Binding this 2'-5' RNA ligase family protein from Acetobacteraceae meant satisfying a chemically mixed surface, where histidines and basic side chains lay beside nonpolar ones. The binder, a 73-residue helical miniprotein, had to cover the greasy patches without leaving polar groups unpartnered. All structures here were modeled, and the effects on binding are estimates that no experiment has tested.

Target sequence: MSNAPLVLTVELEPQAQKWAQDLRTAHFPPARNIVPAHVTLFHALPFDSAPQVLDHIVTNRPAPGVRIEAPFSLGGGVAFRLSCPEIAVIRSGIAALFPSASLKPQDRAPWRPHLTVQNKVSAETASTLLATLRSAPRPEESHAAALRLWRYENGPWHPLARLAFDPPVPA

Starting binder: MPDEDLEEAFAKYGIDYEEFEAYIDKYGFGQGDVDDLRRFVRRFLEENYDFSDKAIDEIIEDAIDDLVDYFYG

This is the structural model for those sequences.
Amino acid sequence: MSNAPLVLTVELEPQAQKWAQDLRTAHFPPARNIVPAHVTLFHALPFDSAPQVLDHIVTNRPAPGVRIEAPFSLGGGVAFRLSCPEIAVIRSGIAALFPSASLKPQDRAPWRPHLTVQNKVSAETASTLLATLRSAPRPEESHAAALRLWRYENGPWHPLARLAFDPPVPA
Amino acid sequence: MPDEDLEEAFAKYGIDYEEFEAYIDKYGFGQGDVDDLRRFVRRFLEENYDFSDKAIDEIIEDAIDDLVDYFYG
């Protein structure tokens, strides 16, 4: 019987997801690059909450927008900031399912979405990548293809569900 | 688990991990880069412990990988 917590993430649309995954493949140490590129909504939902969370999430709606903004330093890596106000609303609805005490502090704090593409390298290696990425093209206007629910495990996370959105509203 | 790794790193210095979690609840951290994270943790240590400035520098740099995993993992 597993009491391991659940992880809830955003999967980006295929172009942005591939772009992020290619960056991780190039820049994340291979032995540490064990989960796909992702945007974390919750790091540690209660271990038994999958039915409640999955029943709450409504995905028969247009895919919510995601803007991929400037990269920033993690010291030993690089992440991109994101702006995704529609997903923030979805996240708030999920958080409201739980008493505050049943969520970890990192999940109760104000959500600041980010997309990590490098970690666990030297500060010098990270600084070089950051400088490169600041002027490199990125898929600035993107969207979420799906929410993904996982069980946390040491090593690769165990997939539990994928909840796909409808296509985005045409621009 | 990033929270378990951070708890272990803090235990080396006698830093109470539950007290750090309460600090996050009270003040929040969700913005900035790694330098903002260092400043957040420095303030926590200054407010709750009697470490010297040099000791705080060493604690933060020893724990920075676990802190980054906790907040950005």

## Variant 1: positions 3, 33 and 70

The binder received glutamate in place of Asp3, asparagine in place of Asp33 and phenylalanine in place of Tyr70. Asp3 had formed a salt bridge with target Lys104, while Asp33 lay against Phe72 and Tyr70 against Gln106. The set was predicted to be severely damaging. No reliable binding pose emerged, leaving the cause unclear.

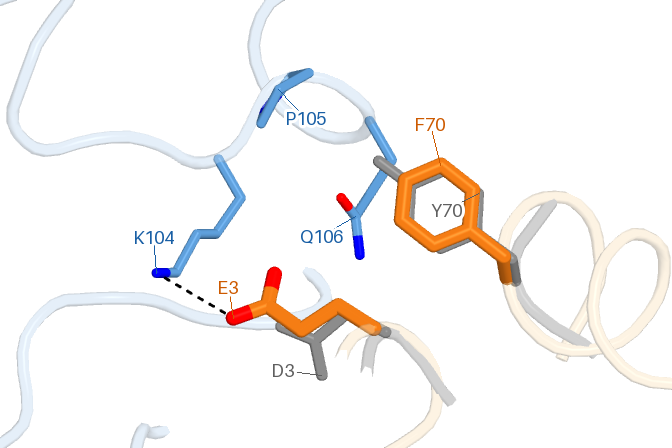
Phenylalanine for Tyr70 and glutamate for Asp3 near Lys104, Pro105 and Gln106, with old side chains gray, new ones orange and target residues blue. In every panel, a dashed line is a polar contact in that particular model; some don't hold up in repeat predictions, and the text doesn't count them.

## Variant 2: positions 30, 31 and 73

Alanine went in place of Gly30, glycine in place of Gln31 and proline in place of Gly73. Gln31 had rested on target Arg112, which Gly30 only grazed, and Gly73 had skimmed His38, Thr40 and His43. The calculation strongly favored this variant, which became the working design.

Pro73 lay against target His43 and hydrogen-bonded through its backbone to Thr40 and His114, while binder Tyr72 gave up its own bond to His114. Ala30 met target Pro110, and binder Phe29 and Phe71 engaged Arg112. Proline's ring may have steadied the binder's tail, though its contribution was not isolated.

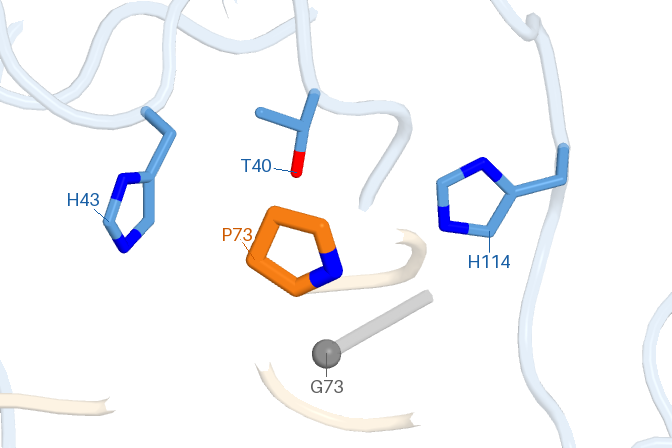
Proline in place of Gly73, with target Thr40, His43 and His114.

## Variant 3: positions 31, 70 and 73

This variant had glutamine in place of Gly31, leucine in place of Tyr70 and glutamate in place of Pro73. The old residues had respectively brushed target Arg112, contacted Gln106, and engaged Thr40, His43 and His114. It underperformed badly in silico. Gln31 and Glu73 found new hydrogen bonds, but binder Phe29, Ala30 and Phe71 let go of target Arg112 and Pro110, which may have cost more.

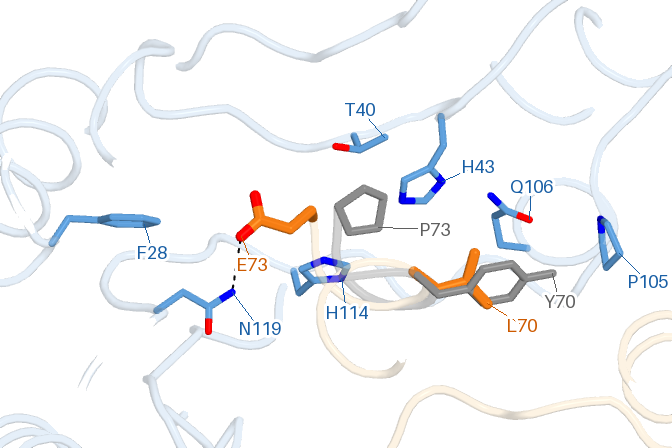
Glutamate for Pro73 and leucine for Tyr70, near target Thr40, His43, Gln106 and Asn119.

## Variant 4: positions 71 and 72

Tryptophan was put in place of Phe71, whose backbone bonded to target Arg112, and arginine in place of Tyr72, which nestled against target Phe72, Leu74 and His114. The pair was heavily disfavored by the calculation. The complex could not be modeled with confidence, but a charged side chain plausibly suited that largely nonpolar patch poorly.

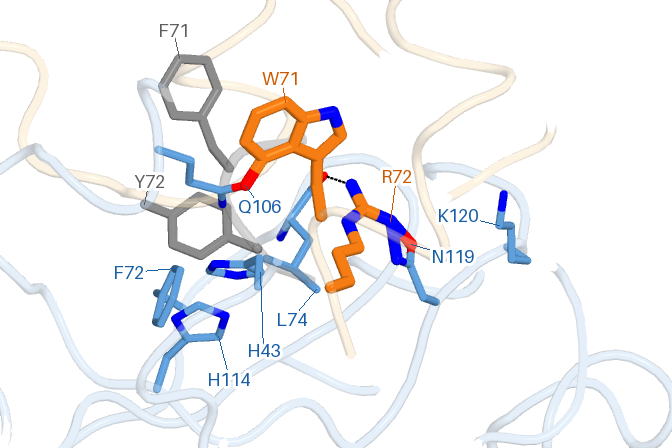
Arginine for Tyr72 and tryptophan for Phe71, near target Phe72, Leu74 and His114.

## Variant 5: positions 1 and 21

Serine in place of Met1 came with valine in place of Glu21. Met1 had contacted target Pro5, Tyr152 and Asn154, and Glu21, in the second helix, had leaned on Pro105. These mutations were predicted to be advantageous and were carried forward. Ser1 made only light contact and Ala30 left target Pro110, but Val21 stayed on Pro105, and binder Asp3 gained hydrogen bonds to His43 and Gln106. A smaller first residue perhaps let Asp3 settle.

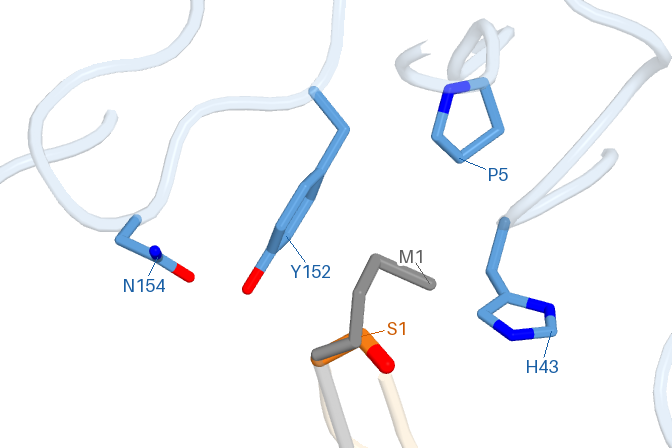
Serine in place of Met1, with target Pro5, His43, Tyr152 and Asn154.

## Variant 6: positions 72 and 73

The binder's tail took phenylalanine in place of Tyr72, on the target's Phe72 and Leu74 patch, and arginine in place of Pro73, beside Thr40, His43 and His114. This fell far short of the working design in silico. The new phenylalanine kept the patch covered, but Arg73 traded His43 and His114 for Tyr152. Binder Asp3 and Asp69 also lost hydrogen bonds to target His43 and Asn119, suggesting a wider disturbance.

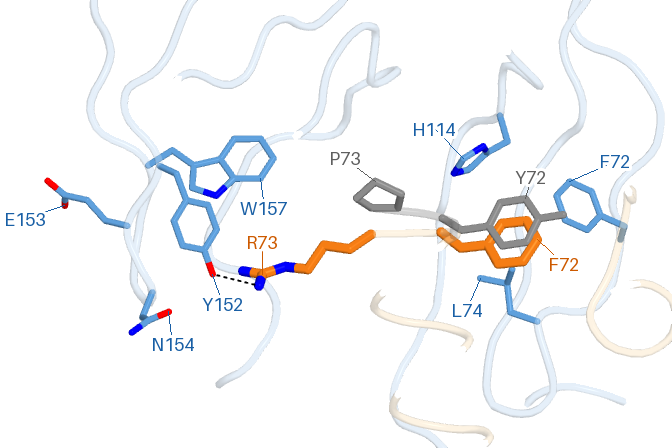
Phenylalanine for Tyr72 and arginine for Pro73, with target Phe72, Leu74, His114 and Tyr152.

## Variant 7: positions 1, 17 and 73

The mutations were methionine in place of Ser1, tryptophan in place of Tyr17 and tyrosine in place of Pro73. Ser1 had grazed target Tyr152 and Asn154, Tyr17 had grazed Pro105, and Pro73 had sat against His43. The calculation disfavored them sharply. Trp17 found no lasting partner, while Met1 and Tyr73 both reached target Tyr152. Their bulk may have displaced binder Asp3, which lost its bonds to His43 and Gln106.

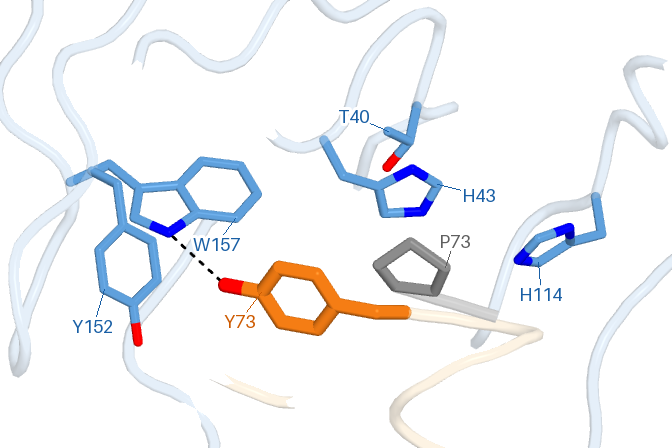
Tyrosine in place of Pro73, with target Thr40, His43, Tyr152 and Trp157.

## Variant 8: positions 32 and 71

Valine stood in place of Gly32, a loop residue just within reach of target Phe72 and Arg81, and leucine in place of Phe71, the backbone partner of Arg112. A large penalty was predicted. Val32 made fuller contact and Leu71 kept the backbone bond, though binder Asp69 lost target Asn119. The loop may have needed glycine's flexibility, or the helix its aromatic ring.

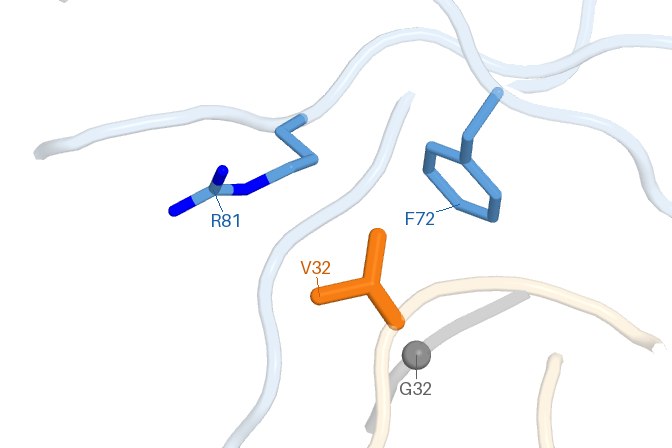
Valine in place of Gly32, with target Phe72 and Arg81.

## Variant 9: positions 21, 30 and 65

Leucine was introduced in place of Val21, tyrosine in place of Ala30 and leucine in place of Asp65. Val21 had rested on target Pro105, while Ala30 and Asp65 lay at the fringes of Arg112 and Lys120. The combination was predicted to be very damaging. Leu21 retained Pro105 and Tyr30 reached Pro110, but binder Asp3 and Asp69 lost hydrogen bonds, for which the added bulk apparently did not compensate.

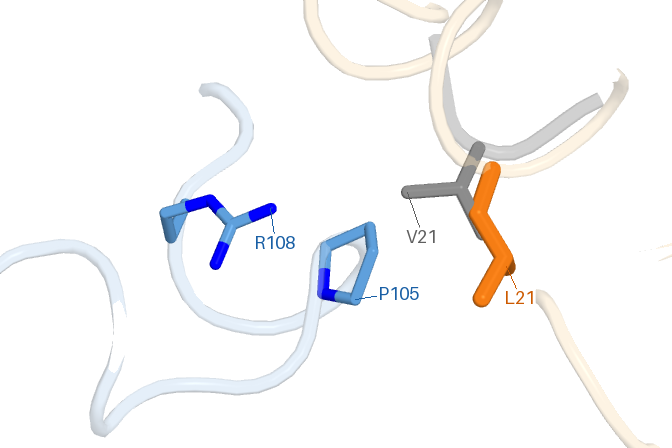
Leucine in place of Val21, with target Pro105 and Arg108.

## Variant 10: positions 21 and 72

Phenylalanine in place of Val21, facing target Pro105, was paired with tryptophan in place of Tyr72, facing Phe72, Leu74 and His114. In silico, the pair greatly underperformed. Both rings kept the same partners, yet the hydrogen bonds of binder Asp3 and Asp69 again disappeared, possibly because larger side chains shifted the binder.

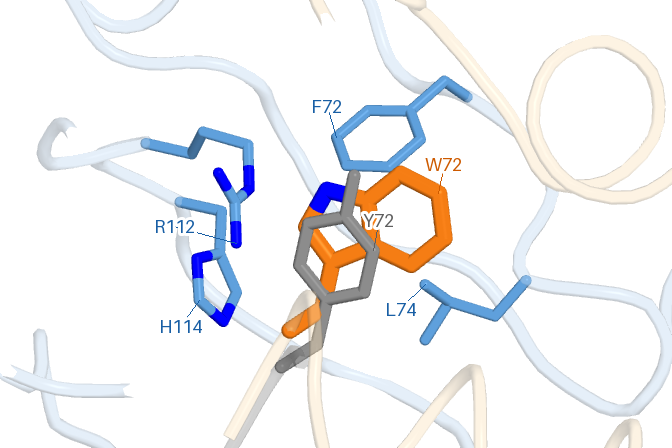
Tryptophan in place of Tyr72, with target Phe72, Leu74, Arg112 and His114.

## Variant 11: positions 33 and 34

Here the binder carried asparagine in place of Asp33, which touched target Phe72, and histidine in place of Val34, which bonded backbone to backbone with Ser73 and fitted against Leu74 and Gly75. The calculation strongly disfavored the result and gave no dependable pose. Histidine may have fitted poorly there, but Asn33 had also appeared in the first variant, which likewise lacked a clear pose.

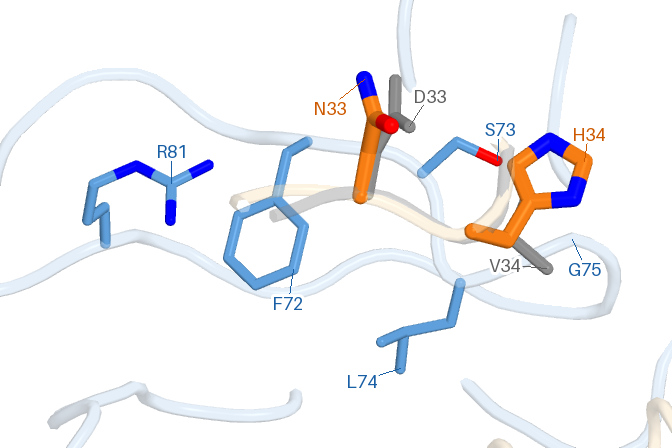
Histidine for Val34 and asparagine for Asp33, beside target Phe72, Ser73, Leu74 and Gly75.

## Variant 12: positions 25, 30 and 33

Phenylalanine went in place of Asp25, tyrosine in place of Ala30 and glutamate in place of Asp33. Asp25 had paired with target Arg108, Ala30 had brushed Arg112, and Asp33 had contacted Phe72. This was predicted to be highly damaging. The binder's placement was uncertain, so removal of the salt bridge remained only one possible cause.

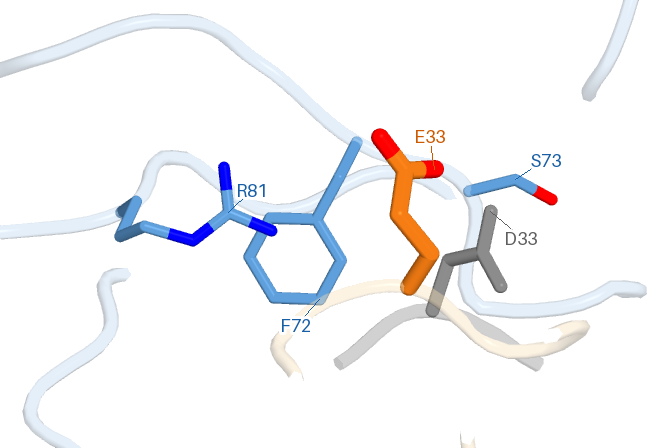
Glutamate in place of Asp33, with target Phe72, Ser73 and Arg81.

## Variant 13: positions 13, 21 and 23

This variant combined histidine in place of Tyr13, glycine in place of Val21 and phenylalanine in place of Tyr23. Only Val21 had a steady target partner, Pro105. It outperformed the working design in silico and replaced it. Gly21 scarcely reached Pro105, and His13 and Phe23 stayed off the interface. Binder Pro2, Asp3 and Tyr70 gained contacts with target Tyr152, His43 and Gln106, respectively, hinting at an indirect improvement in fit.

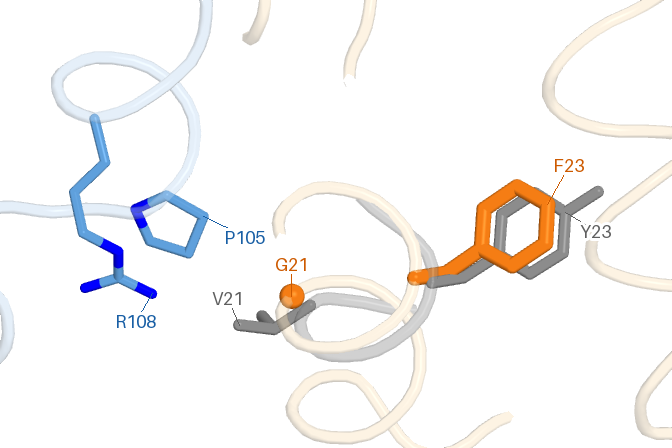
Glycine for Val21 and phenylalanine for Tyr23, with target Pro105 and Arg108.

## Variant 14: positions 32 and 70

Methionine was tried in place of Gly32, near target Phe72 and Arg81, with asparagine in place of Tyr70, which both touched and hydrogen-bonded to Gln106. The calculation disfavored the pair. Met32 lay against both neighbors and Asn70 preserved the Gln106 interactions, but binder Asp69 lost target Asn119. As with valine, a side chain at position 32 may have strained the loop.

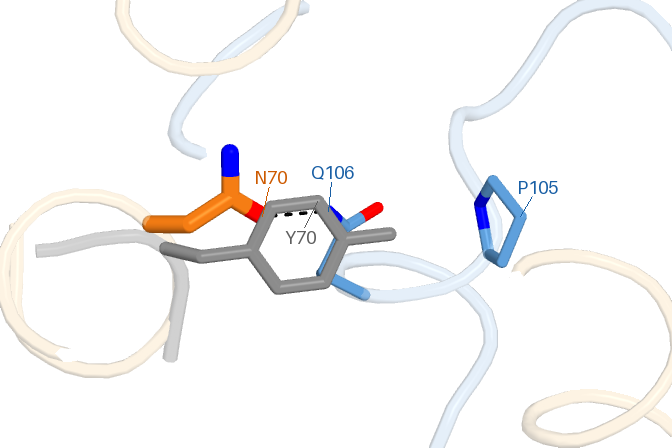
Asparagine in place of Tyr70, with target Pro105 and Gln106.

## Variant 15: positions 21, 68 and 69

The binder took serine in place of Gly21, isoleucine in place of Val68 and glutamate in place of Asp69. Gly21 had skimmed target Pro105, Val68 had touched Leu74, and Asp69 had held Asn119 and Lys120. The variant underperformed by a wide margin in silico. Ser21 bonded to target Arg108 and Ile68 stayed on Leu74, but Glu69 kept only the Lys120 salt bridge, perhaps being too long for Asn119. The binder's N-terminus also slipped off Tyr152.

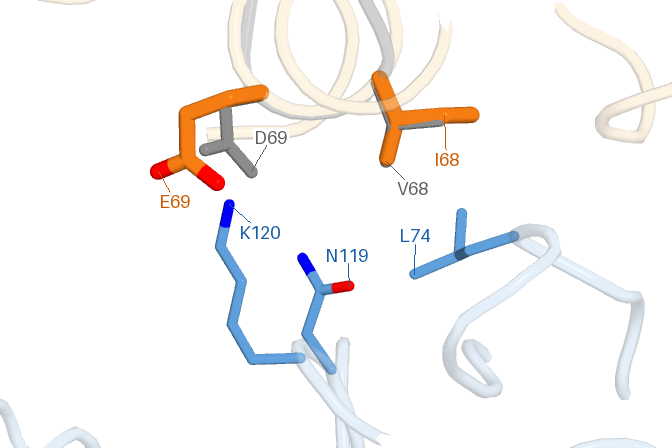
Glutamate for Asp69 and isoleucine for Val68, with target Leu74, Asn119 and Lys120.

## What the predictions favored

The best design was variant 13, which also carried the mutations of variants 2 and 5. It far outperformed the starting binder in silico, with a confidently modeled interface.

Final binder: SPDEDLEEAFAKHGIDYEEFGAFIDKYGFAGGDVDDLRRFVRRFLEENYDFSDKAIDEIIEDAIDDLVDYFYP

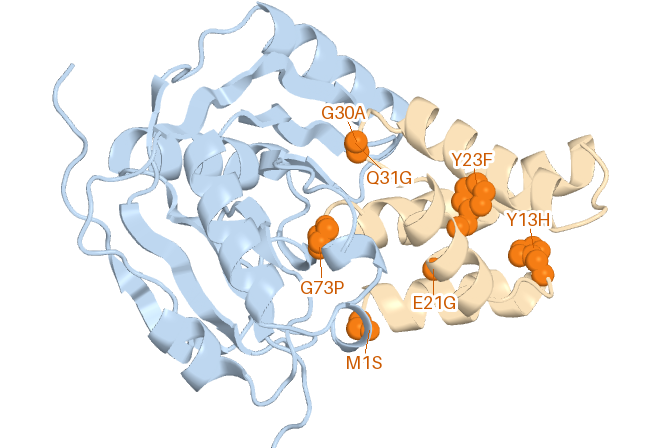
The final complex, with the target pale blue, the binder pale orange and side chains that differ from the start as orange spheres.

Mutations always came in groups, so individual preferences remained inferences. The predictions favored compact nonpolar residues at binder positions 34 and 68 and tyrosine at 72 to cover the target's Phe72 and Leu74 patch, with Pro73 against Thr40, His43 and His114. Aspartates supplied the polar anchors, Asp3 to target His43 and Gln106, Asp25 to Arg108, and Asp69 to Asn119 and Lys120. Binder Ile24 covered Pro105, Tyr70 held Gln106, and Phe29 and the Phe71 backbone engaged Arg112.

Small residues were favored at binder positions 1, 21 and 30 to 32. The calculations argued against replacing Asp33, Tyr72 or Pro73, and against adding bulk at the expense of the aspartates' hydrogen bonds.